# Side-chain replacements in a nanobody designed against VirB7

The target was VirB7, a putative lipoprotein of a type IV secretion system from Legionellaceae. The modeled site was mostly helical, with alanine, leucine, valine and proline side chains lying among charged residues and short loops.

Target sequence: MKKIILFLMALAIVSSCSYRNFTDGIRSFKVQNYRQAFILLKPEAEKGQPDAQYAVGYMYYYGYGVVEDRIKACYWIKRAAALGQPDAVQAVEILRLNT

Starting nanobody sequence: EVQLLESGGGEVQPGGSLRLSCAASGFTFSSYIMSWYRQAPGKQREWVSTILKSGITFYAESVKGRFTISRDNAKNTLYLQMSSLRAEDTAVYYCAKLLPRRYGLSGRPEFYWGQGTLVTVKP

Residues were numbered sequentially along each chain, without an antibody numbering scheme. All structures and changes in binding were computed, and none was confirmed by measurement. Each trial was built on the running best, initially the starting design, and compared with it.

## 1. Gly107 to Thr

Modeling suggested that replacing Gly107 with Thr loosened binding. This CDR3 glycine had only grazed target Gly48, Gln49 and Pro50, and the variant could not be placed reliably. A branched side chain may have crowded the site or restricted the loop's backbone.

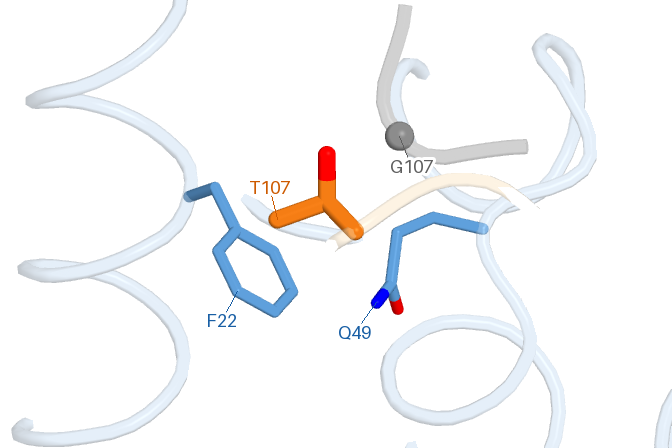
Gly107 to Thr near target Phe22 and Gln49, with the old residue in gray, the new in orange and target residues in blue. Throughout, dashed lines are the polar contacts of just the one model drawn; the text counts only contacts that most of the models share.

## 2. Phe58 to Tyr and Tyr59 to Leu

With Phe58 changed to Tyr and Tyr59 to Leu, recognition of the target was predicted to deteriorate sharply. In CDR2, Phe58 had rested against target Lys78, Ala81, Ala82 and Val92, whereas Tyr59 had no consistent partner. The new contacts were uncertain. A hydroxyl may have suited that largely nonpolar patch poorly, although either replacement could have contributed.

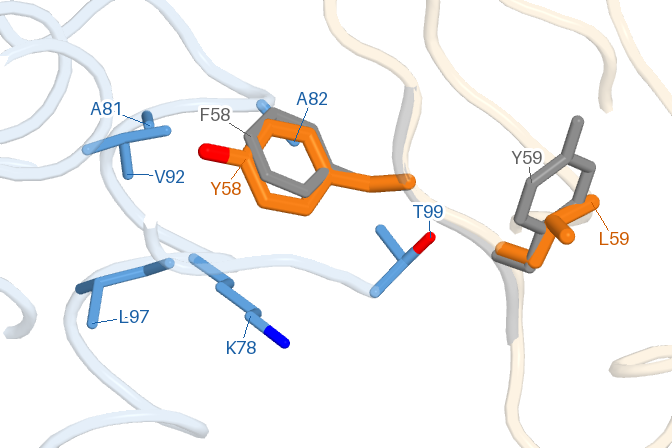
Phe58 to Tyr and Tyr59 to Leu, overlaid on the earlier pose near target Lys78, Ala81, Ala82 and Val92.

## 3. Pro109 to Trp

The computed effect of Pro109 to Trp was a large reduction in binding. The CDR3 proline had lain against target Pro50 and Leu83, and no dependable arrangement emerged for the variant. The indole was possibly too bulky, and the loop also lost proline's backbone constraint.

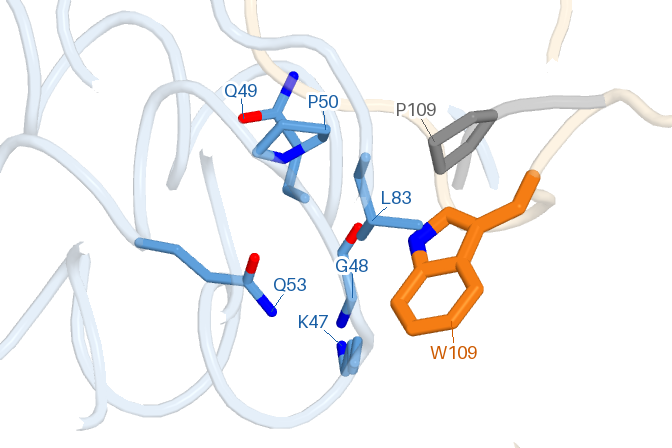
Pro109 to Trp, overlaid on the earlier pose near target Gly48, Pro50 and Leu83.

## 4. Phe58 to Gln

Predicted affinity for the Phe58 to Gln variant fell steeply. The ring had covered target Ala81, Ala82 and their neighbors, but the glutamine's position remained unresolved. Those methyl side chains cannot hydrogen-bond, so burying an amide against them was probably costly.

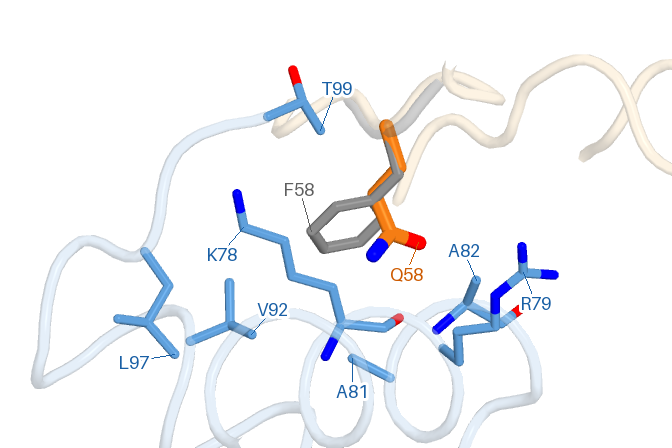
Phe58 to Gln, overlaid on the earlier pose near target Lys78, Ala81, Ala82 and Val92.

## 5. Tyr103 to Trp

For binding to the target, Tyr103 to Trp was predicted to be detrimental. The CDR3 tyrosine had leaned on target Pro50, a common pairing of aromatic ring and proline. The variant lacked a reliable pose, but the result suggested that aromatic character alone was insufficient.

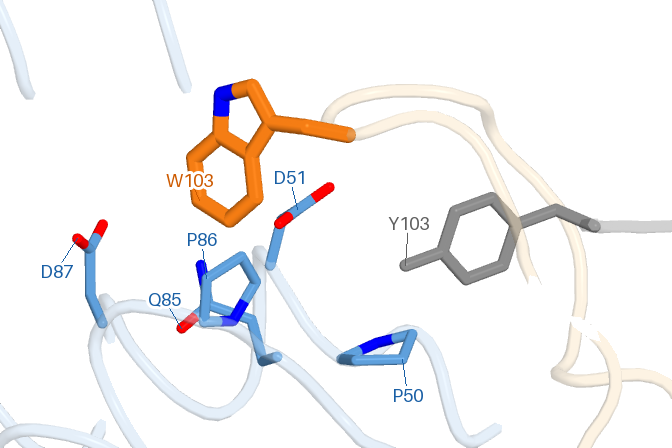
Tyr103 to Trp, overlaid on the earlier pose near target Pro50, Asp51 and Pro86.

## 6. Tyr103 to Leu

The model indicated that Tyr103 to Leu weakened binding. Whether leucine retained the contact with target Pro50 could not be established. Since both a larger and a smaller hydrophobic residue fared worse, tyrosine's shape or hydroxyl may have mattered.

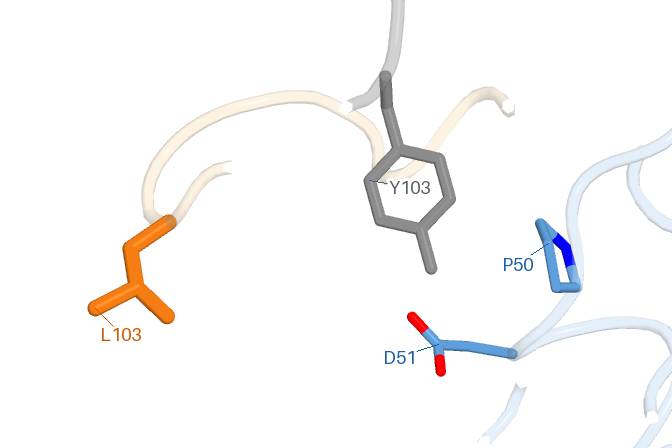
Tyr103 to Leu, overlaid on the earlier pose near target Pro50 and Asp51.

## 7. Leu98 to Arg and Pro109 to Val

On changing Leu98 to Arg and Pro109 to Val, recognition was expected to deteriorate. Both original CDR3 residues had met target Leu83, and the proline also met target Pro50. The altered interface was poorly defined. A charge beside the target leucine or a reshaped loop could have been responsible.

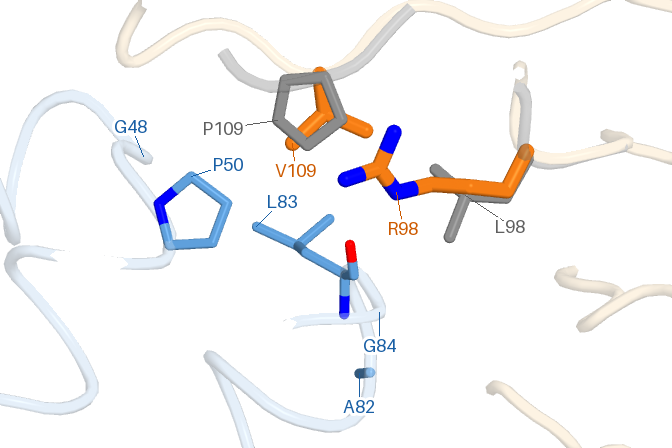
Leu98 to Arg and Pro109 to Val, overlaid on the earlier pose near target Pro50 and Leu83.

## 8. Thr57 to Lys and Pro109 to Gly

Together, Thr57 to Lys and Pro109 to Gly greatly reduced modeled binding. Thr57 in CDR2 had made no lasting target contact, unlike Pro109, and the variant's placement was uncertain. Glycine plausibly sacrificed packing and loop rigidity, but a contribution from the lysine was not excluded.

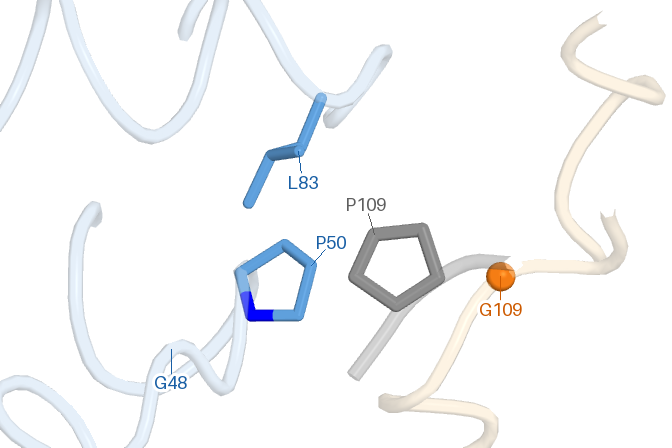
Pro109 to Gly beside target Gly48, Pro50 and Leu83.

## 9. Phe58 to Gln and Leu98 to Tyr

With Phe58 to Gln and Leu98 to Tyr, predicted affinity dropped markedly. The original residues had engaged adjoining surfaces around target Ala82 and Leu83; the new ones could not be located with confidence. The glutamine alone had caused a large predicted loss in trial 4, leaving the tyrosine's effect unknown.

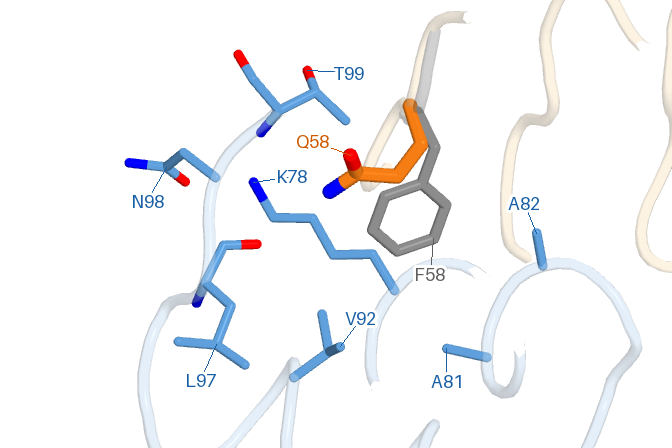
Phe58 to Gln, overlaid on the earlier pose near target Lys78, Ala81, Ala82 and Val92.

## 10. Pro109 to Ala

In terms of computed binding, Pro109 to Ala was detrimental. No trustworthy pose showed whether alanine still reached target Pro50 and Leu83. The penalty was smaller than with tryptophan, consistent with losing the proline ring without also introducing excess bulk.

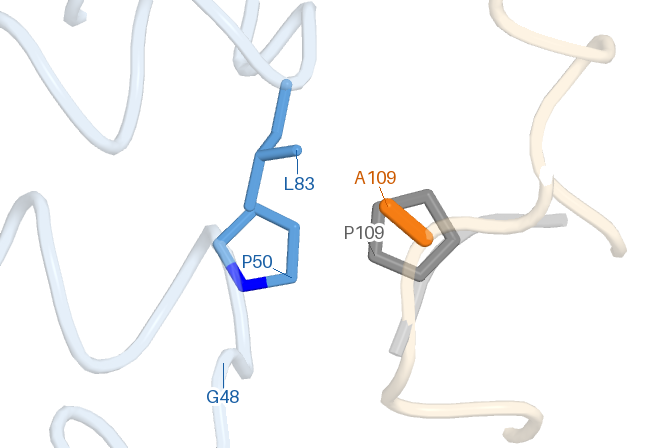
Pro109 to Ala beside target Gly48, Pro50 and Leu83.

## 11. Pro109 to Ser

Modeling suggested that Pro109 to Ser loosened binding. Serine's contacts were undetermined, but this small polar residue fared much like alanine. The shared cause was probably loss of the ring that had stiffened CDR3 and fitted against target Pro50 and Leu83.

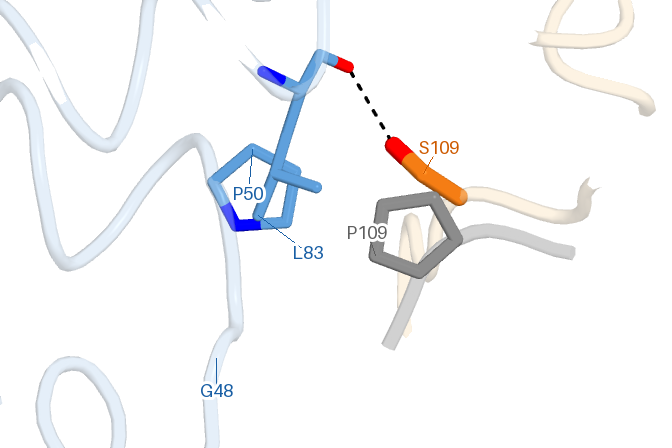
Pro109 to Ser beside target Gly48, Pro50 and Leu83.

## 12. Thr50 to Leu and Arg108 to Lys

With Thr50 changed to Leu and Arg108 to Lys, recognition was predicted to worsen substantially. Thr50 in CDR2 had sat against target Ala82. Arg108 in CDR3 had lain along target Lys47 and Gly48, hydrogen-bonding to the backbone of the former. Without a credible pose, crowding by leucine and loss of that bond both remained possible explanations.

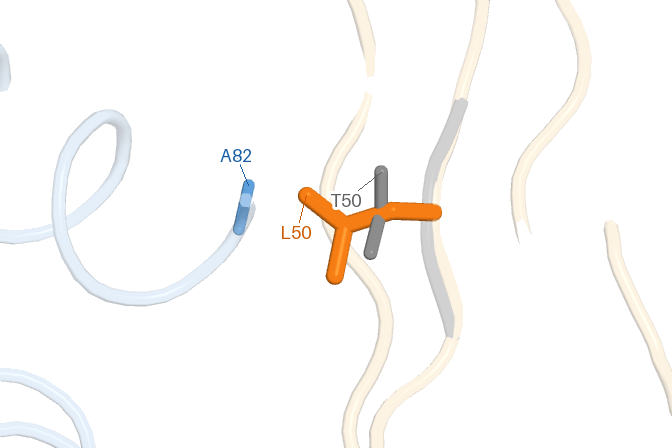
Thr50 to Leu, overlaid on the earlier pose near target Ala82.

## 13. Phe58 to Leu

The predicted effect of Phe58 to Leu was a large improvement in binding. Leucine kept the ring's contacts with target Lys78, Ala81, Ala82 and Val92. Elsewhere, framework Trp47 gained contact with target Ala82, while binder Ile56 lost contact with target Val92.

A smaller side chain that remained nonpolar may have let the target helix settle more snugly against the nanobody. That reading also accommodated the poor result with polar glutamine. The variant became the running best, and Leu58 was carried forward.

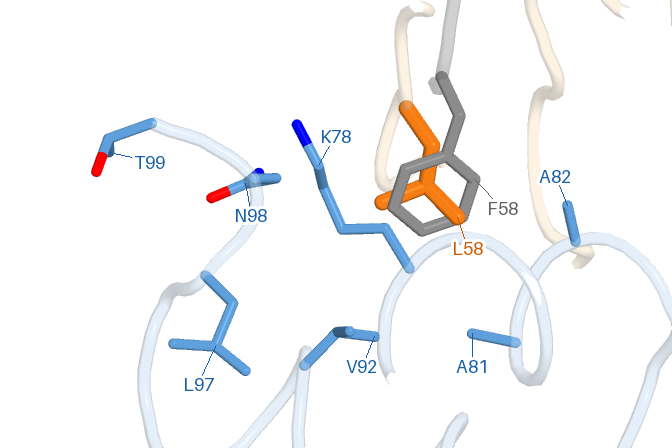
Phe58 to Leu beside target Lys78, Ala81, Ala82 and Val92.

## 14. Thr50 to Val and Leu58 to Asp

For the variant combining Thr50 to Val and Leu58 to Asp, predicted affinity fell sharply. Both original residues had touched target Ala82, and the new geometry was unresolved. Burying a carboxylate there was probably unfavorable despite the nearby target Lys78, although removal of threonine's hydroxyl was not assessed separately.

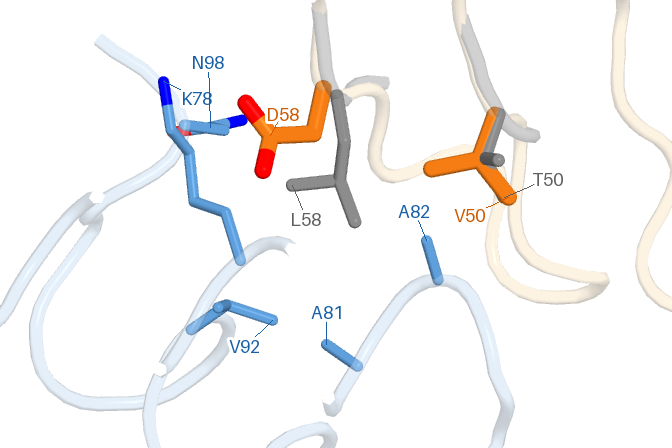
Thr50 to Val and Leu58 to Asp, overlaid on the earlier pose near target Lys78, Ala81, Ala82 and Val92.

## 15. Ile33 to Thr and Ser54 to Tyr

For modeled binding, Ile33 to Thr with Ser54 to Tyr was strongly detrimental. Ile33 in CDR1 had only brushed target Ala81, Ala82 and Gly84, while Ser54 in CDR2 had hydrogen-bonded to target Glu93. The variant was not reliably positioned. The much longer tyrosine may have disrupted that bond, but the two effects could not be separated.

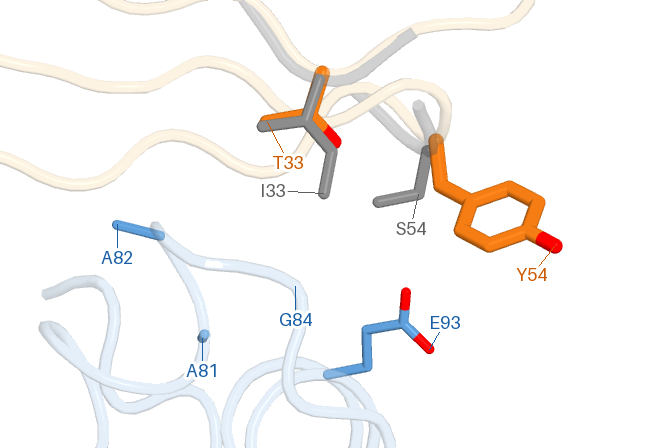
Ile33 to Thr and Ser54 to Tyr, overlaid on the earlier pose near target Ala81, Ala82, Gly84 and Glu93.

## 16. Tyr59 to Phe

The modeled complex suggested that Tyr59 to Phe left binding essentially unchanged. Both rings made only marginal contact with target Lys78, so the hydroxyl apparently contributed little. The running best retained Tyr59.

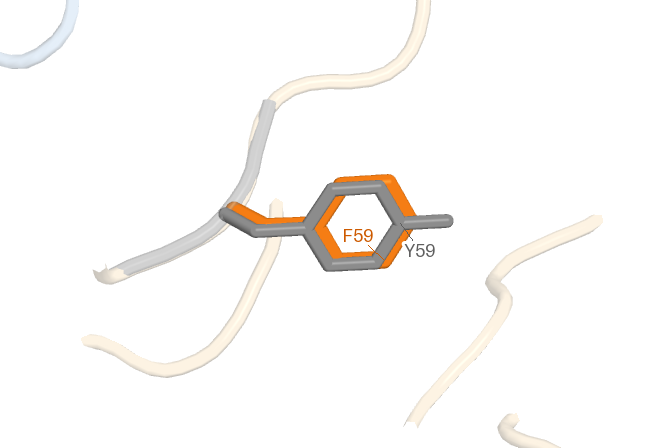
Tyr59 to Phe, with no target residue near enough to be drawn.

## 17. Leu58 to Phe and Pro109 to Lys

On changing Leu58 to Phe and Pro109 to Lys, recognition was expected to deteriorate greatly. The new contacts could not be assigned. Restoring phenylalanine at the patch around target Ala82 reversed trial 13 and could alone have explained a large loss. Exchanging proline for a charged residue beside target Pro50 and Leu83 may have added to it.

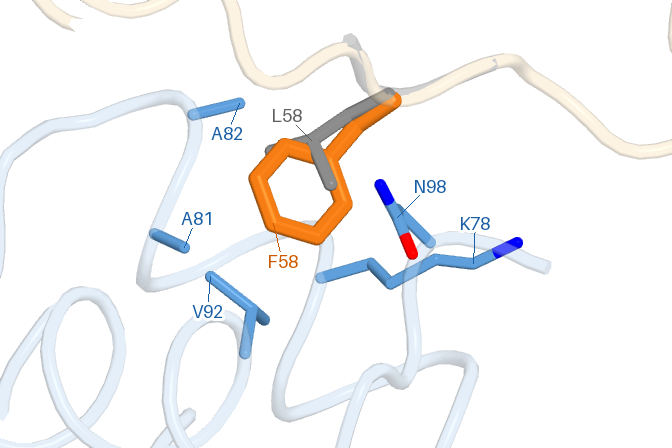
Leu58 to Phe, overlaid on the earlier pose near target Lys78, Ala81, Ala82 and Val92.

## 18. Arg101 to Trp and Leu105 to Tyr

Together, Arg101 to Trp and Leu105 to Tyr in CDR3 improved predicted binding. Arg101 had formed a salt bridge with target Asp51, whereas tryptophan spread across target Pro50, Asp51, Gly84, Gln85 and Pro86. Leu105 had lacked a steady partner, and tyrosine only skimmed target Gln49 and Asp51. Binder Tyr103 also gained contact with target Pro86, while binder Ser106 met target Phe22 and formed a backbone hydrogen bond to target Gln49.

Broad indole packing and an adjusted loop may have outweighed the lost salt bridge, although neither replacement was tried alone. Both were carried forward.

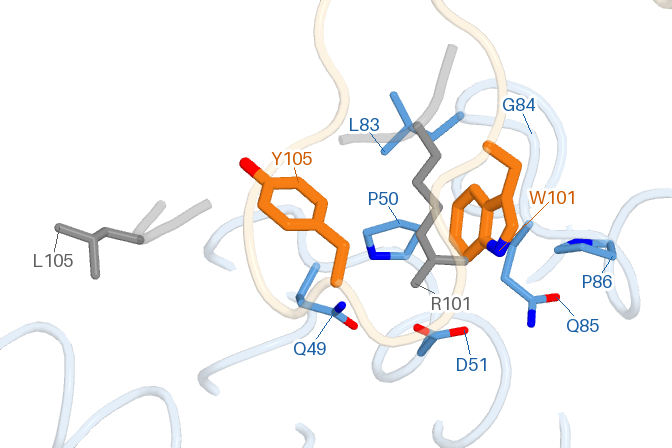
Arg101 to Trp and Leu105 to Tyr beside target Gln49, Pro50, Asp51, Gly84, Gln85 and Pro86.

## The best design overall

The best design combined Phe58 to Leu, Arg101 to Trp and Leu105 to Tyr. Its predicted binding was far better than that of the start, and its interface was modeled with moderate confidence.

Final nanobody sequence: EVQLLESGGGEVQPGGSLRLSCAASGFTFSSYIMSWYRQAPGKQREWVSTILKSGITLYAESVKGRFTISRDNAKNTLYLQMSSLRAEDTAVYYCAKLLPWRYGYSGRPEFYWGQGTLVTVKP

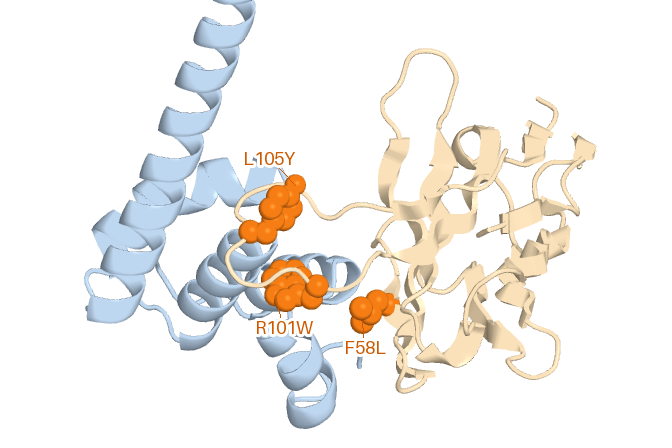
The whole final complex, with the target in pale blue, the binder in pale orange and side chains differing from the start as orange spheres.

## What the target wants from a binder

Against the helix bearing target Lys78, Ala81 and Ala82, the predictions favored a medium-sized aliphatic residue at binder position 58, accompanied by Trp47 and Thr50. Leucine far outperformed phenylalanine, which in turn far outperformed glutamine. Tyrosine and aspartate appeared there only in unfavorable pairs.

At target Pro50 and Leu83, the predictions favored a compact, rigid proline at binder position 109, with binder Leu98 and Phe111 also covering the target leucine. Every variant lacking that proline fared worse. Elsewhere in CDR3, they favored the aromatic pair Trp101 and Tyr105, tyrosine over tryptophan or leucine at 103, and glycine over threonine at 107.

Modeled hydrogen bonds joined binder Ser54 to target Glu93, binder Ser106 to target Gln49, and binder Arg108 to the backbone of target Lys47, though their individual value was not isolated. Binder Lys64 lay near target Lys78, a possible repulsion that went untested. Overall, the predictions favored closely fitted nonpolar packing with these hydrogen bonds preserved, and argued against polar or bulky residues at binder position 58 and against replacing Tyr103, Gly107 or Pro109.